# Side-chain requirements of a minibinder against a bacterial thioesterase

A surface that sets hydrophobic side chains beside positive charges poses a double problem: a binder must cover the former while leaving the latter either hydrated or paired. The site considered here, on a bacterial thioesterase, was of this kind, with exposed strands adjoining a polar loop.

Target sequence: MSCSGIMKIPEGYQLFEYVDPFEDLVGPLCFKETGTGDLIFAFEAGPRHANTSGKIHGGMLMTFADFALCLTAIHGLPGERCVTVSLNCEFTAPGEVGDFIQSTAKVVRRTRSLAFVRGEIMAEKRILLNYSAIVKRLPRTNAQRRDKLS

Starting design, a 93-residue minibinder: SNKLKEEVLREVRKAYKIAEKFEDMMDDFFDNGEGSGEDAEEAIRKLQKAYQAMATLVDIKDAVKNQDVSEEQLKKWLEIIAEKIEIIKALAQ

Folding the sequences together gives this model.
Amino acid sequence: MSCSGIMKIPEGYQLFEYVDPFEDLVGPLCFKETGTGDLIFAFEAGPRHANTSGKIHGGMLMTFADFALCLTAIHGLPGERCVTVSLNCEFTAPGEVGDFIQSTAKVVRRTRSLAFVRGEIMAEKRILLNYSAIVKRLPRTNAQRRDKLS
Amino acid sequence: SNKLKEEVLREVRKAYKIAEKFEDMMDDFFDNGEGSGEDAEEAIRKLQKAYQAMATLVDIKDAVKNQDVSEEQLKKWLEIIAEKIEIIKALAQ
């Protein structure tokens, strides 16, 4: 059965401008820019994200971390994409269906072609996951833009 | 004191300079295509050690700049920065 509904995102949030089939499958994954220029990422946890115990699947949280860390690494760098070289996660609390799950991240260091990124995933005041990553930044080529799907 | 804060910041900058050599080596490794996007386990382990060292230095720098910090804490950070410098030197060899 295919899902063919209108993707709804929280007010003030937006989708990434390029299509990612996997992120769209598990999404919508979204973000917003704060007044200071920092990014906040979010998704709404639903039943389709749950594991057999009814908690949010750890792999979903890792997918969300990869979304957040990559966009953070290329923020302000038009025409770039990321390849994740290393991702380390510490799961510190379970996510629940119905949670509004958010992430923030910071670039620890950016070199000519690499970025060191760390961040966290939270639901309200609960930290669900801490992550750190090393990504390689590359030129973006042949990407499908979301505004050209119509 | 202001003198200890300046010494901490100076030692962090020293660590950054030492790290630049290692970072250039890693960028060259990954840009040459022979290790770029491929499993380069040794290079990744070195990058992970560099990450941990650099993250600590960034945290110290931010805390010194944004908070009132005791002289005891500043002296402790100088010891930690010295340890991170030695790690980064070893990675650049």
């Amino acid at each position: 059965m295919s899902c063919s509904g209108i993707m709804k995102i929280p007010e003030g949030y937006q989708l990434f401008e390029y299509v990612d089939p996997f992120e769209d499958l598990v999404g919508p994954l979204c973000f917003k820019e704060t007044g200071t220029g920092d990014l906040i990422f979010a998704f709404e946890a639903g039943p389709r994200h749950a594991n057999t115990s009814g908690k949010i699947h750890g792999g979903m949280l890792m997918t969300f971390a990869d979304f957040a860390l990559c966009l953070t690494a290329i923020h302000g760098l038009p025409g770039e994409r990321c390849v994740t070289v290393s991702l380390n996660c510490e799961f510190t609390a379970p996510g629940e269906v119905g949670d509004f799950i958010q992430s923030t991240a910071k670039v620890v260091r950016r070199t000519r072609s690499l970025a060191f990124v760390r961040g966290e995933i939270m639901a309200e005041k609960r930290i669900l996951l801490n992550y750190s990553a090393i990504v390689k930044r590359l030129p973006r080529t042949n990407a499908q833009r979301r505004d050209k799907l119509s | 004191s202001n003198k200890l804060k300046e010494e901490v910041l100076r030692e962090v900058r020293k660590a950054y300079k030492i790290a630049e050599k290692f970072e250039d080596m890693m960028d060259d490794f990954f840009d040459n295509g022979e290790g770029s996007g491929e499993d380069a386990e040794e290079a990744i382990r070195k990058l992970q050690k560099a990450y941990q060292a650099m993250a600590t230095l960034v945290d110290i720098k931010d805390a010194v700049k944004n908070q009132d910090v005791s002289e005891e804490q500043l002296k402790k950070w100088l010891e930690i920065i010295a340890e991170k410098i030695e790690i980064i030197k070893a990675l650049a060899q």

Binder helix 1 lay along the target's Thr111–Arg112–Ser113 loop, while helix 2 crossed the strands bearing target Val85, Leu114, Phe116 and Ile134. All structures and binding outcomes were predicted computationally, and none was measured. Each design was made from the running best, initially the starting design, and compared with it.

## The loop and the neighboring strands

Design 1 changed binder aspartate 27 to leucine. The aspartate had hydrogen-bonded to target Thr111 and Ser113 and to the backbone of Arg112 and Ser113. Relative to the running best, the mutation greatly weakened the predicted association. The binder could no longer be placed reliably, probably because leucine offered nothing to the loop's hydrogen-bond donors.

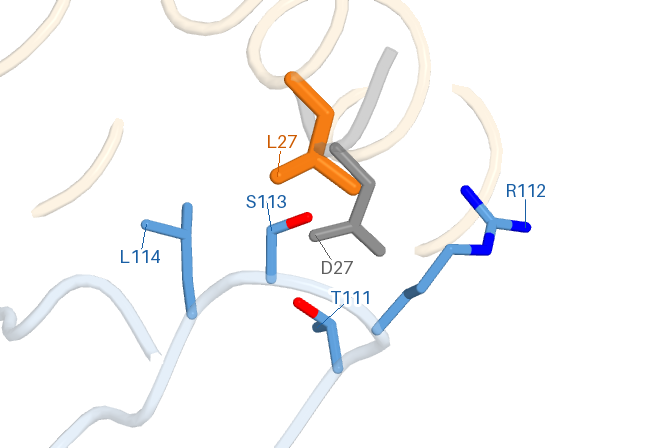
Binder aspartate 27 (old side chain, gray) to leucine (new, orange), with target Thr111, Arg112, Ser113 and Leu114 (blue). The close-ups each come from a single predicted structure, whose polar contacts are dashed; the text counts only contacts that most of the models share.

Design 2 combined binder aspartate 28 to tyrosine, glutamine 48 to leucine and alanine 50 to valine. The original residues had, respectively, formed a salt bridge with target Arg112, hydrogen-bonded to Ser86 and grazed Phe116. Placed in the running best, the mutations left predicted binding about where it was, and they were not kept. Leu48 rested on target Ile134, while Tyr28 and Val50 made no lasting contact. The lost polar interactions were perhaps dispensable, or offset by new packing.

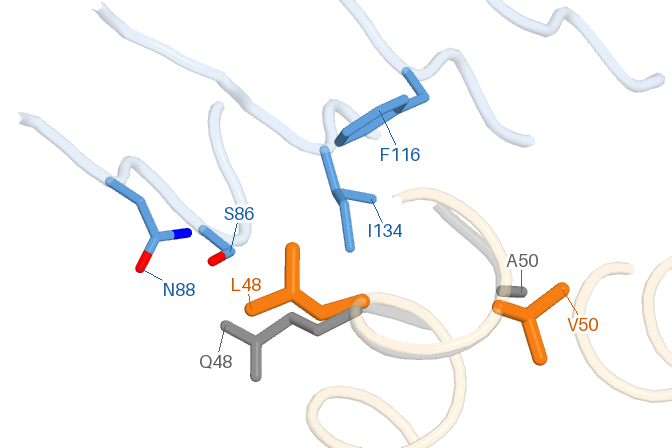
Binder glutamine 48 to leucine and alanine 50 to valine, with target Ser86, Asn88, Phe116 and Ile134.

## The hydrophobic face of the strands

Design 3 changed binder leucine 47, which had nestled against target Leu114, Phe116 and Ile134, to tryptophan. The prediction indicated a much worse binder. Of those partners Trp47 kept only Ile134, and binder Glu23 lost its packing against target Arg109, suggesting that the indole was too large to seat properly.

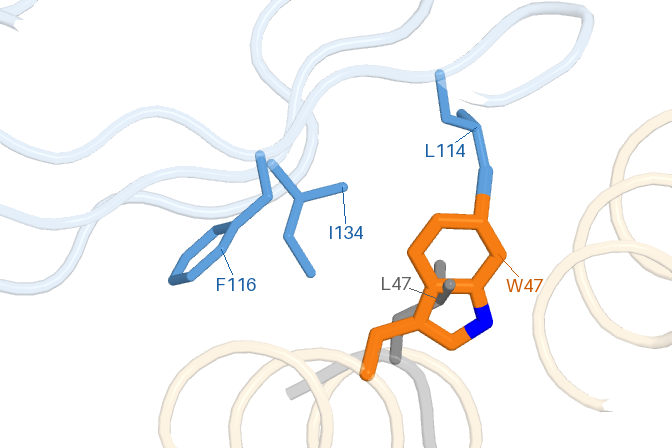
Binder leucine 47 to tryptophan, with target Leu114, Phe116 and Ile134.

Design 4 changed binder leucine 47 to phenylalanine, over the same hydrophobic cluster. The computed binding outlook was negative. Phe47 only brushed target Ile134, although binder Met26 now reached target Leu114. Both aromatic residues thus made poorer contact than leucine, implying that shape mattered more here than added hydrophobic surface.

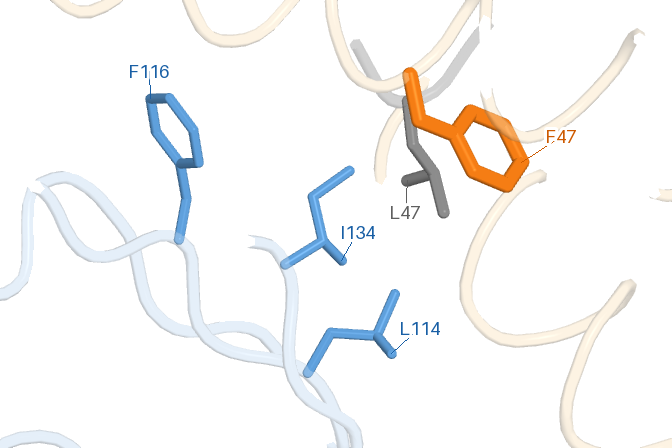
Binder leucine 47 to phenylalanine, with target Leu114, Phe116 and Ile134.

Design 5 changed binder tyrosine 51 to phenylalanine. The tyrosine had lain against target Val108, Phe116, Val117 and Ser132 and hydrogen-bonded to the Val117 backbone. Predicted affinity improved over the running best, and the mutation was carried forward. Phe51 contacted target Arg109, Phe116 and Ile134. Burying a hydroxyl costs its interactions with water, and the backbone bond may not have repaid that cost.

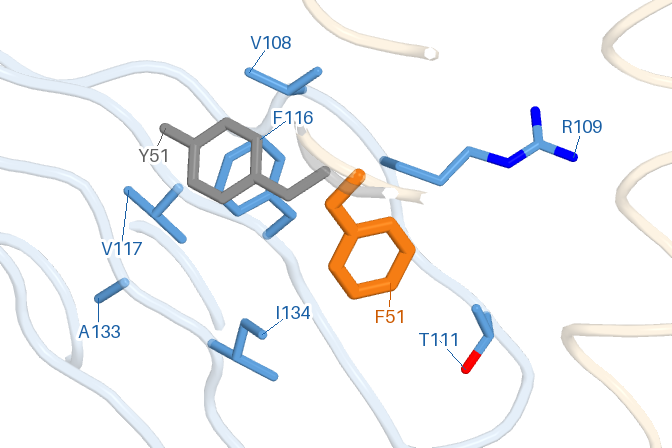
Binder tyrosine 51 to phenylalanine, with target residues including Val108, Arg109, Phe116, Val117 and Ile134.

## The acidic face of helix 1

Design 6 changed binder glutamate 23 to glutamine. The glutamate had leaned on target Arg109 and Thr111, forming a salt bridge with the arginine. Compared with the running best, the mutation was predicted to reduce affinity sharply. Gln23 kept the packing but exchanged the bridge for a hydrogen bond, and binder Asp27 lost a hydrogen bond to target Ser113. The amide apparently gave up charge attraction without supplying enough in return.

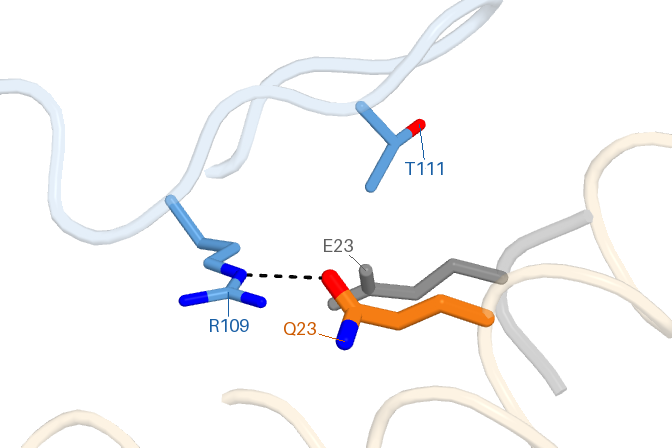
Binder glutamate 23 to glutamine, with target Arg109 and Thr111.

Design 7 changed binder aspartate 31 to glutamate. In the running best, the aspartate had paired with target Arg112 and Lys136 and hydrogen-bonded to Ser113. The mutation did not appreciably alter the predicted association and was set aside. Glu31 held Arg112 and Ser113 but not Lys136, which bonded instead to the backbone of binder Phe30. Binder Asp24 also gained a bridge to target Arg112, so the network seemed able to rearrange around either acid.

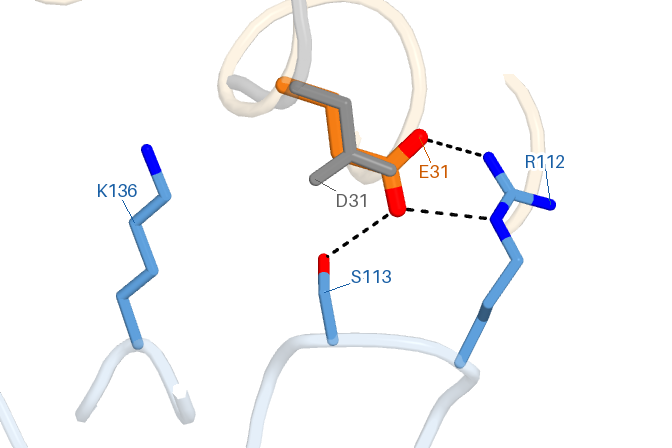
Binder aspartate 31 to glutamate, with target Arg112, Ser113 and Lys136.

Design 8 combined binder glutamate 23 to lysine, aspartate 27 to proline and aspartate 31 to glutamate. Together these acids had engaged target Arg109, the loop and Lys136. In the running best, the mutations shifted predicted binding very unfavorably, and no dependable binding mode emerged. Lysine may have repelled Arg109, and proline may have disrupted both the helix and its bonds to the loop, but their effects were not separated.

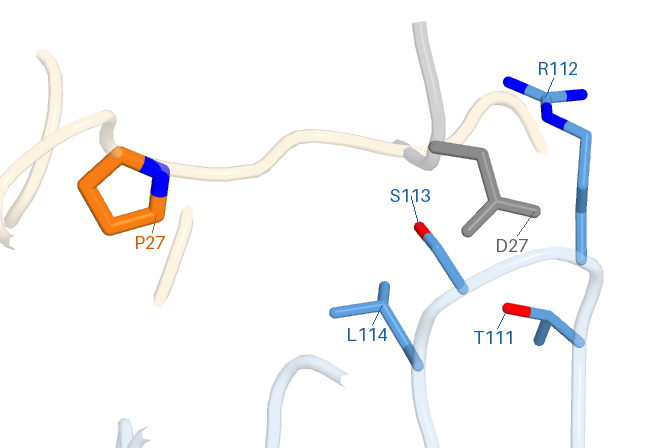
Binder aspartate 27 to proline, superimposed on the earlier design's pose, with target Thr111, Arg112, Ser113 and Leu114.

## The margins and center of the interface

Design 9 combined binder asparagine 32 to alanine, alanine 40 to phenylalanine and glutamine 48 to leucine. Only the glutamine had made a consistent contact, its hydrogen bond to target Ser86. The result was modelled as a better binder and became the running best. Leu48 met target Ile134 and the backbone of binder Phe30 bonded to target Lys136, while Ala32 and Phe40 had no steady partner. Hydrophobic packing or helix stabilization might have helped, but no single mutation could be credited, and Leu48 had also appeared in the neutral design 2.

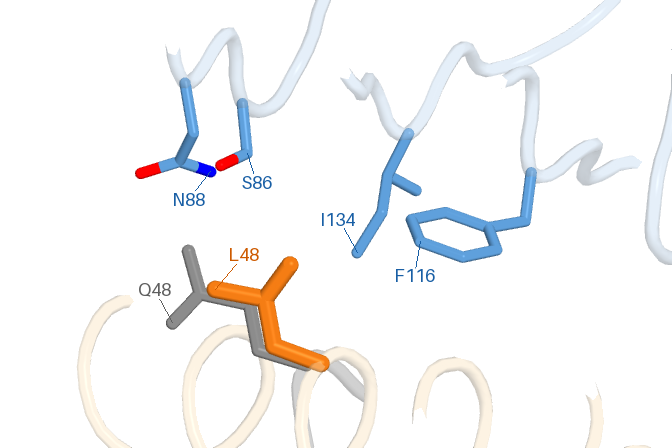
Binder glutamine 48 to leucine, with target Ser86, Asn88, Phe116 and Ile134.

Design 10 repeated binder aspartate 31 to glutamate in this new background, where the aspartate had engaged target Arg112 and Ser113. The computed binding outlook was neutral, and aspartate stayed. Glu31 preserved the salt bridge and hydrogen bond and added packing against both residues, again suggesting tolerance of length.

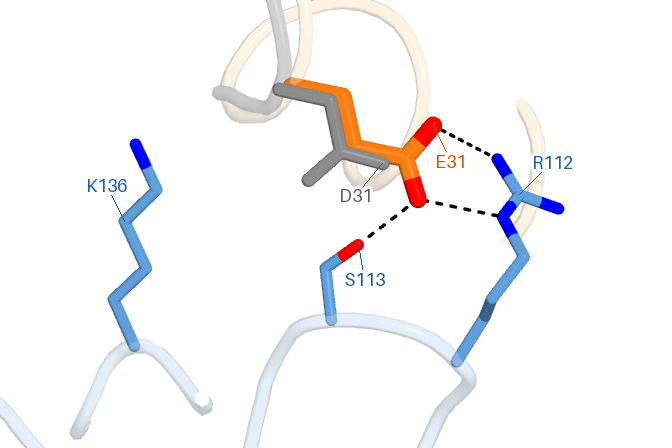
Binder aspartate 31 to glutamate, beside target Arg112, Ser113 and Lys136.

Design 11 combined binder isoleucine 44 to leucine, leucine 47 to alanine and phenylalanine 51 to asparagine. Ile44 had covered target Val85; Leu47, target Leu114 and Ile134; and Phe51, target Arg109, Thr111, Phe116 and Ile134. Predicted affinity fell far below that of the running best, and the binder's placement became uncertain. Loss of hydrophobic bulk was a plausible cause, though it could not be apportioned among the mutations.

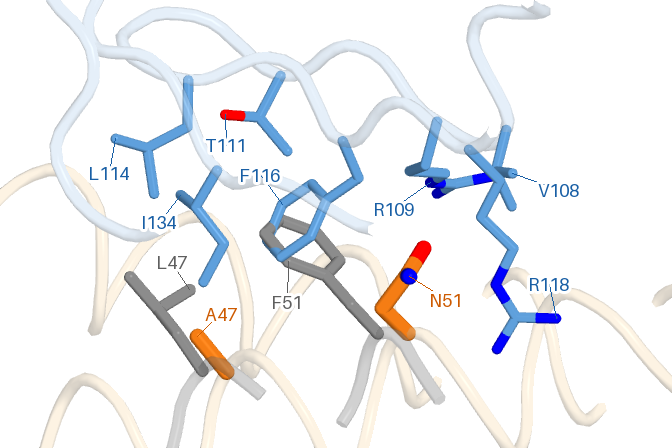
Binder phenylalanine 51 to asparagine and leucine 47 to alanine, with target residues including Arg109, Leu114, Phe116 and Ile134.

## Target Arg109 and the adjoining loop

Design 12 changed binder glutamate 23, the salt-bridge partner of target Arg109 and a neighbor of Thr111, to aspartate. Compared with the running best, this was predicted to reduce affinity. Asp23 retained the same interactions, although binder Phe30 lost its backbone bond to target Lys136. The local contacts did not explain the decline; a shorter reach may have strained the fit.

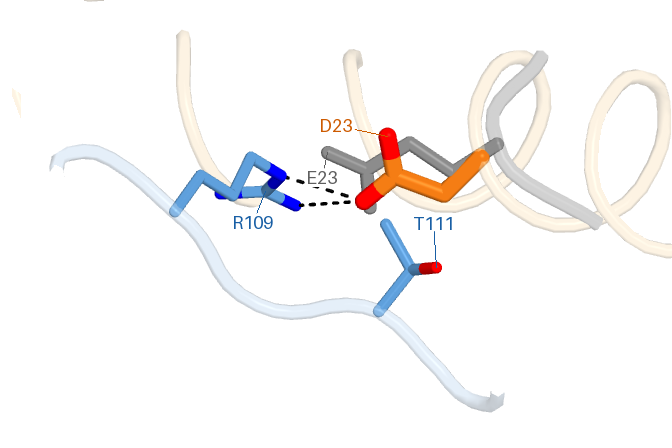
Binder glutamate 23 to aspartate, with target Arg109 and Thr111.

Design 13 changed binder aspartate 27, which had bonded to both side chains and backbone in the target loop, to threonine. Relative to the running best, the mutation weakened the predicted association. Thr27 touched target Arg112 and Ser113 but hydrogen-bonded only to Thr111, and binder Leu47 lost target Leu114. A neutral hydroxyl probably could not replace the carboxylate's network.

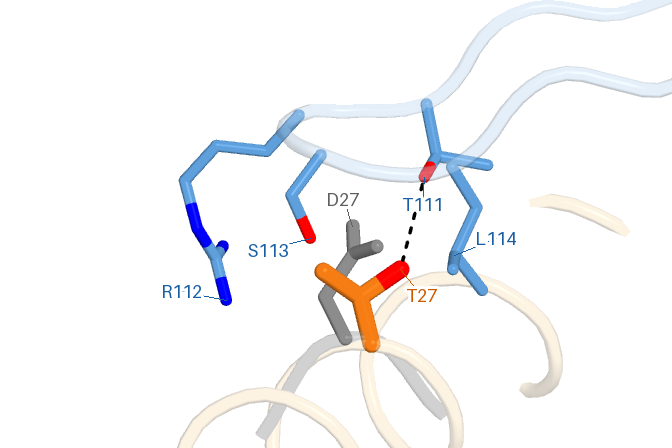
Binder aspartate 27 to threonine, with target Thr111, Arg112, Ser113 and Leu114.

Design 14 changed the same loop-bound aspartate 27 to glutamate. Placed in the running best, it shifted predicted binding unfavorably. Yet Glu27 kept the loop hydrogen bonds, reached the backbone of target Leu114 and formed a salt bridge with Arg112. Meanwhile, binder Phe30 and Asp31 lost their hydrogen bonds to target Lys136 and Ser113, respectively. The longer side chain may have gained its contacts by displacing the next helical turn.

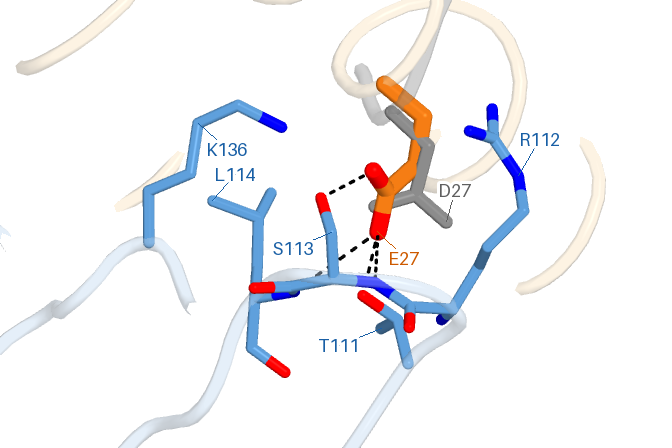
Binder aspartate 27 to glutamate, with target Thr111, Arg112, Ser113, Leu114 and Lys136.

Design 15 changed binder tyrosine 16, which had only skimmed target Arg109, to glutamine. This was modelled as a roughly neutral change and was not adopted. Gln16 made a backbone hydrogen bond with that arginine, apparently worth little at this peripheral position.

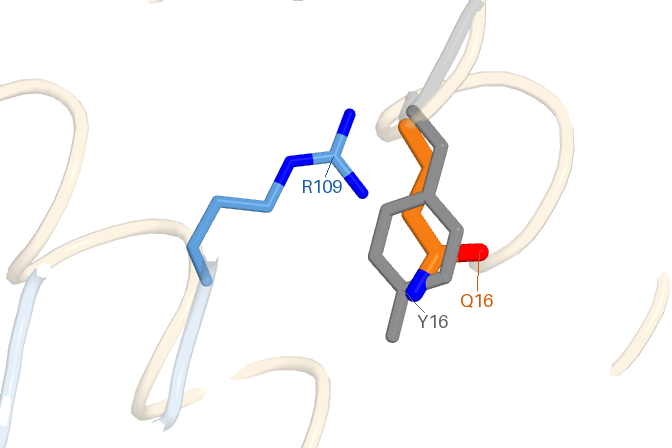
Binder tyrosine 16 to glutamine, with target Arg109.

Design 16 changed binder glutamate 23, still paired with target Arg109 and lying against Thr111, to leucine. The computed binding outlook was neutral, so glutamate remained. Leu23 packed against both residues and target Phe116, while binder Leu47 regained Phe116 and binder Phe51 traded target Arg109 and Thr111 for Val108. Nonpolar contact seemingly compensated for the missing salt bridge, as glutamine had not.

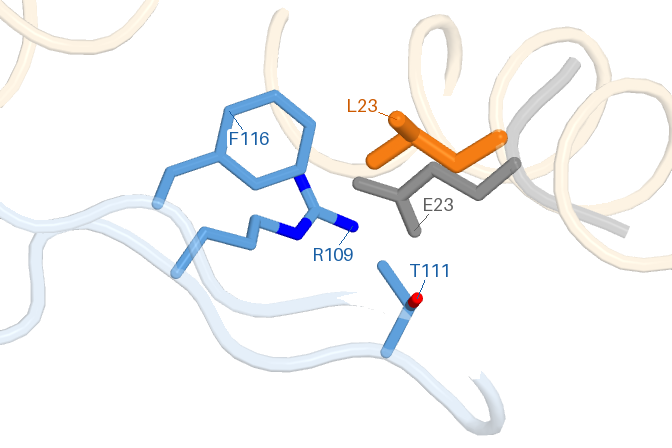
Binder glutamate 23 to leucine, with target Arg109, Thr111 and Phe116.

## Helix 2 around target Phe116

Design 17 changed binder alanine 55 to proline. The alanine had made glancing contact with target Val108, Phe116 and Arg118. Predicted affinity was greatly diminished versus the running best, and the complex could not be modelled with confidence. Proline lacks the backbone amide hydrogen used in helical bonding and probably distorted helix 2.

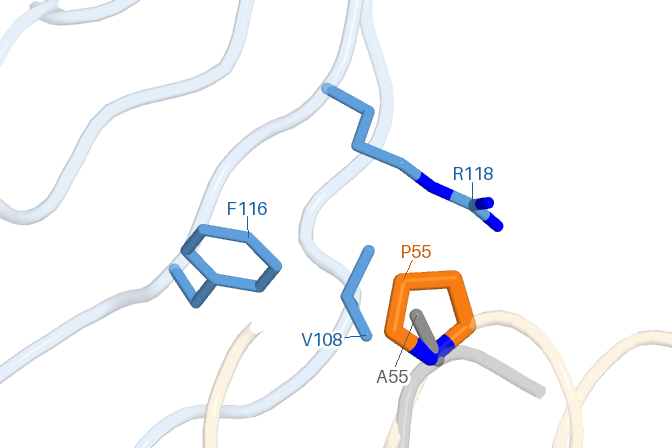
Binder alanine 55 to proline, superimposed on the earlier design's pose, with target Val108, Phe116 and Arg118.

Design 18 changed binder alanine 50, which had no persistent target contact, to tyrosine. Compared with the running best, the mutation was predicted to enhance affinity, and it was kept. Tyr50 and binder Leu47 both gained contact with target Phe116, while binder Phe51 exchanged target Arg109 and Thr111 for Val108 and Val117. The ring likely spanned a gap that alanine, and valine in design 2, had left open.

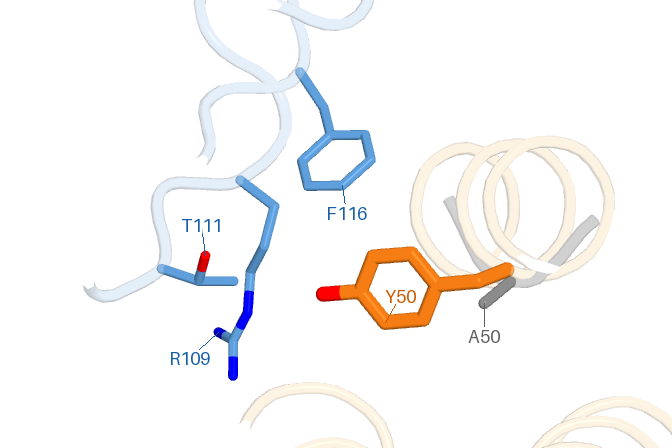
Binder alanine 50 to tyrosine, with target Arg109, Thr111 and Phe116.

## The complete interface

Design 18 was the best overall, with a confidently modelled interface and far better predicted binding than the starting design. It carried asparagine 32 to alanine, alanine 40 to phenylalanine, glutamine 48 to leucine, alanine 50 to tyrosine and tyrosine 51 to phenylalanine.

Final sequence: SNKLKEEVLREVRKAYKIAEKFEDMMDDFFDAGEGSGEDFEEAIRKLLKYFQAMATLVDIKDAVKNQDVSEEQLKKWLEIIAEKIEIIKALAQ

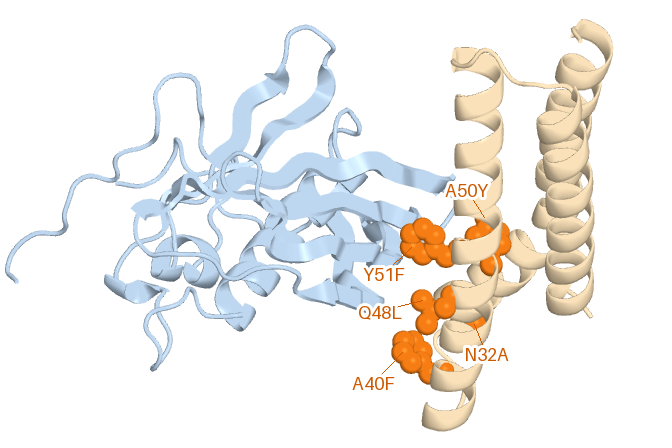
The final complex, with the target pale blue, the binder pale orange and side chains differing from the starting design as orange spheres.

On binder helix 2, the predictions favored a fitted hydrophobic surface over target Leu114, Phe116 and Ile134: leucine at 47, tyrosine at 50 and phenylalanine at 51. In the final complex, binder Phe40 and Ile44 extended that surface to target Val85, and Leu48 lay on target Ile134, although their individual contributions were not isolated.

On binder helix 1, they favored aspartate specifically at 27 for the target loop, either acid at 31, and glutamate or leucine at 23 beside target Arg109. They disfavored aromatic residues at 47, glutamine or aspartate at 23, proline within the contacting helices, and the combination that stripped hydrophobic bulk from 47 and 51. Across the site, side-chain length and shape appeared to matter as much as charge, and additional contacts alone did not ensure better predicted binding.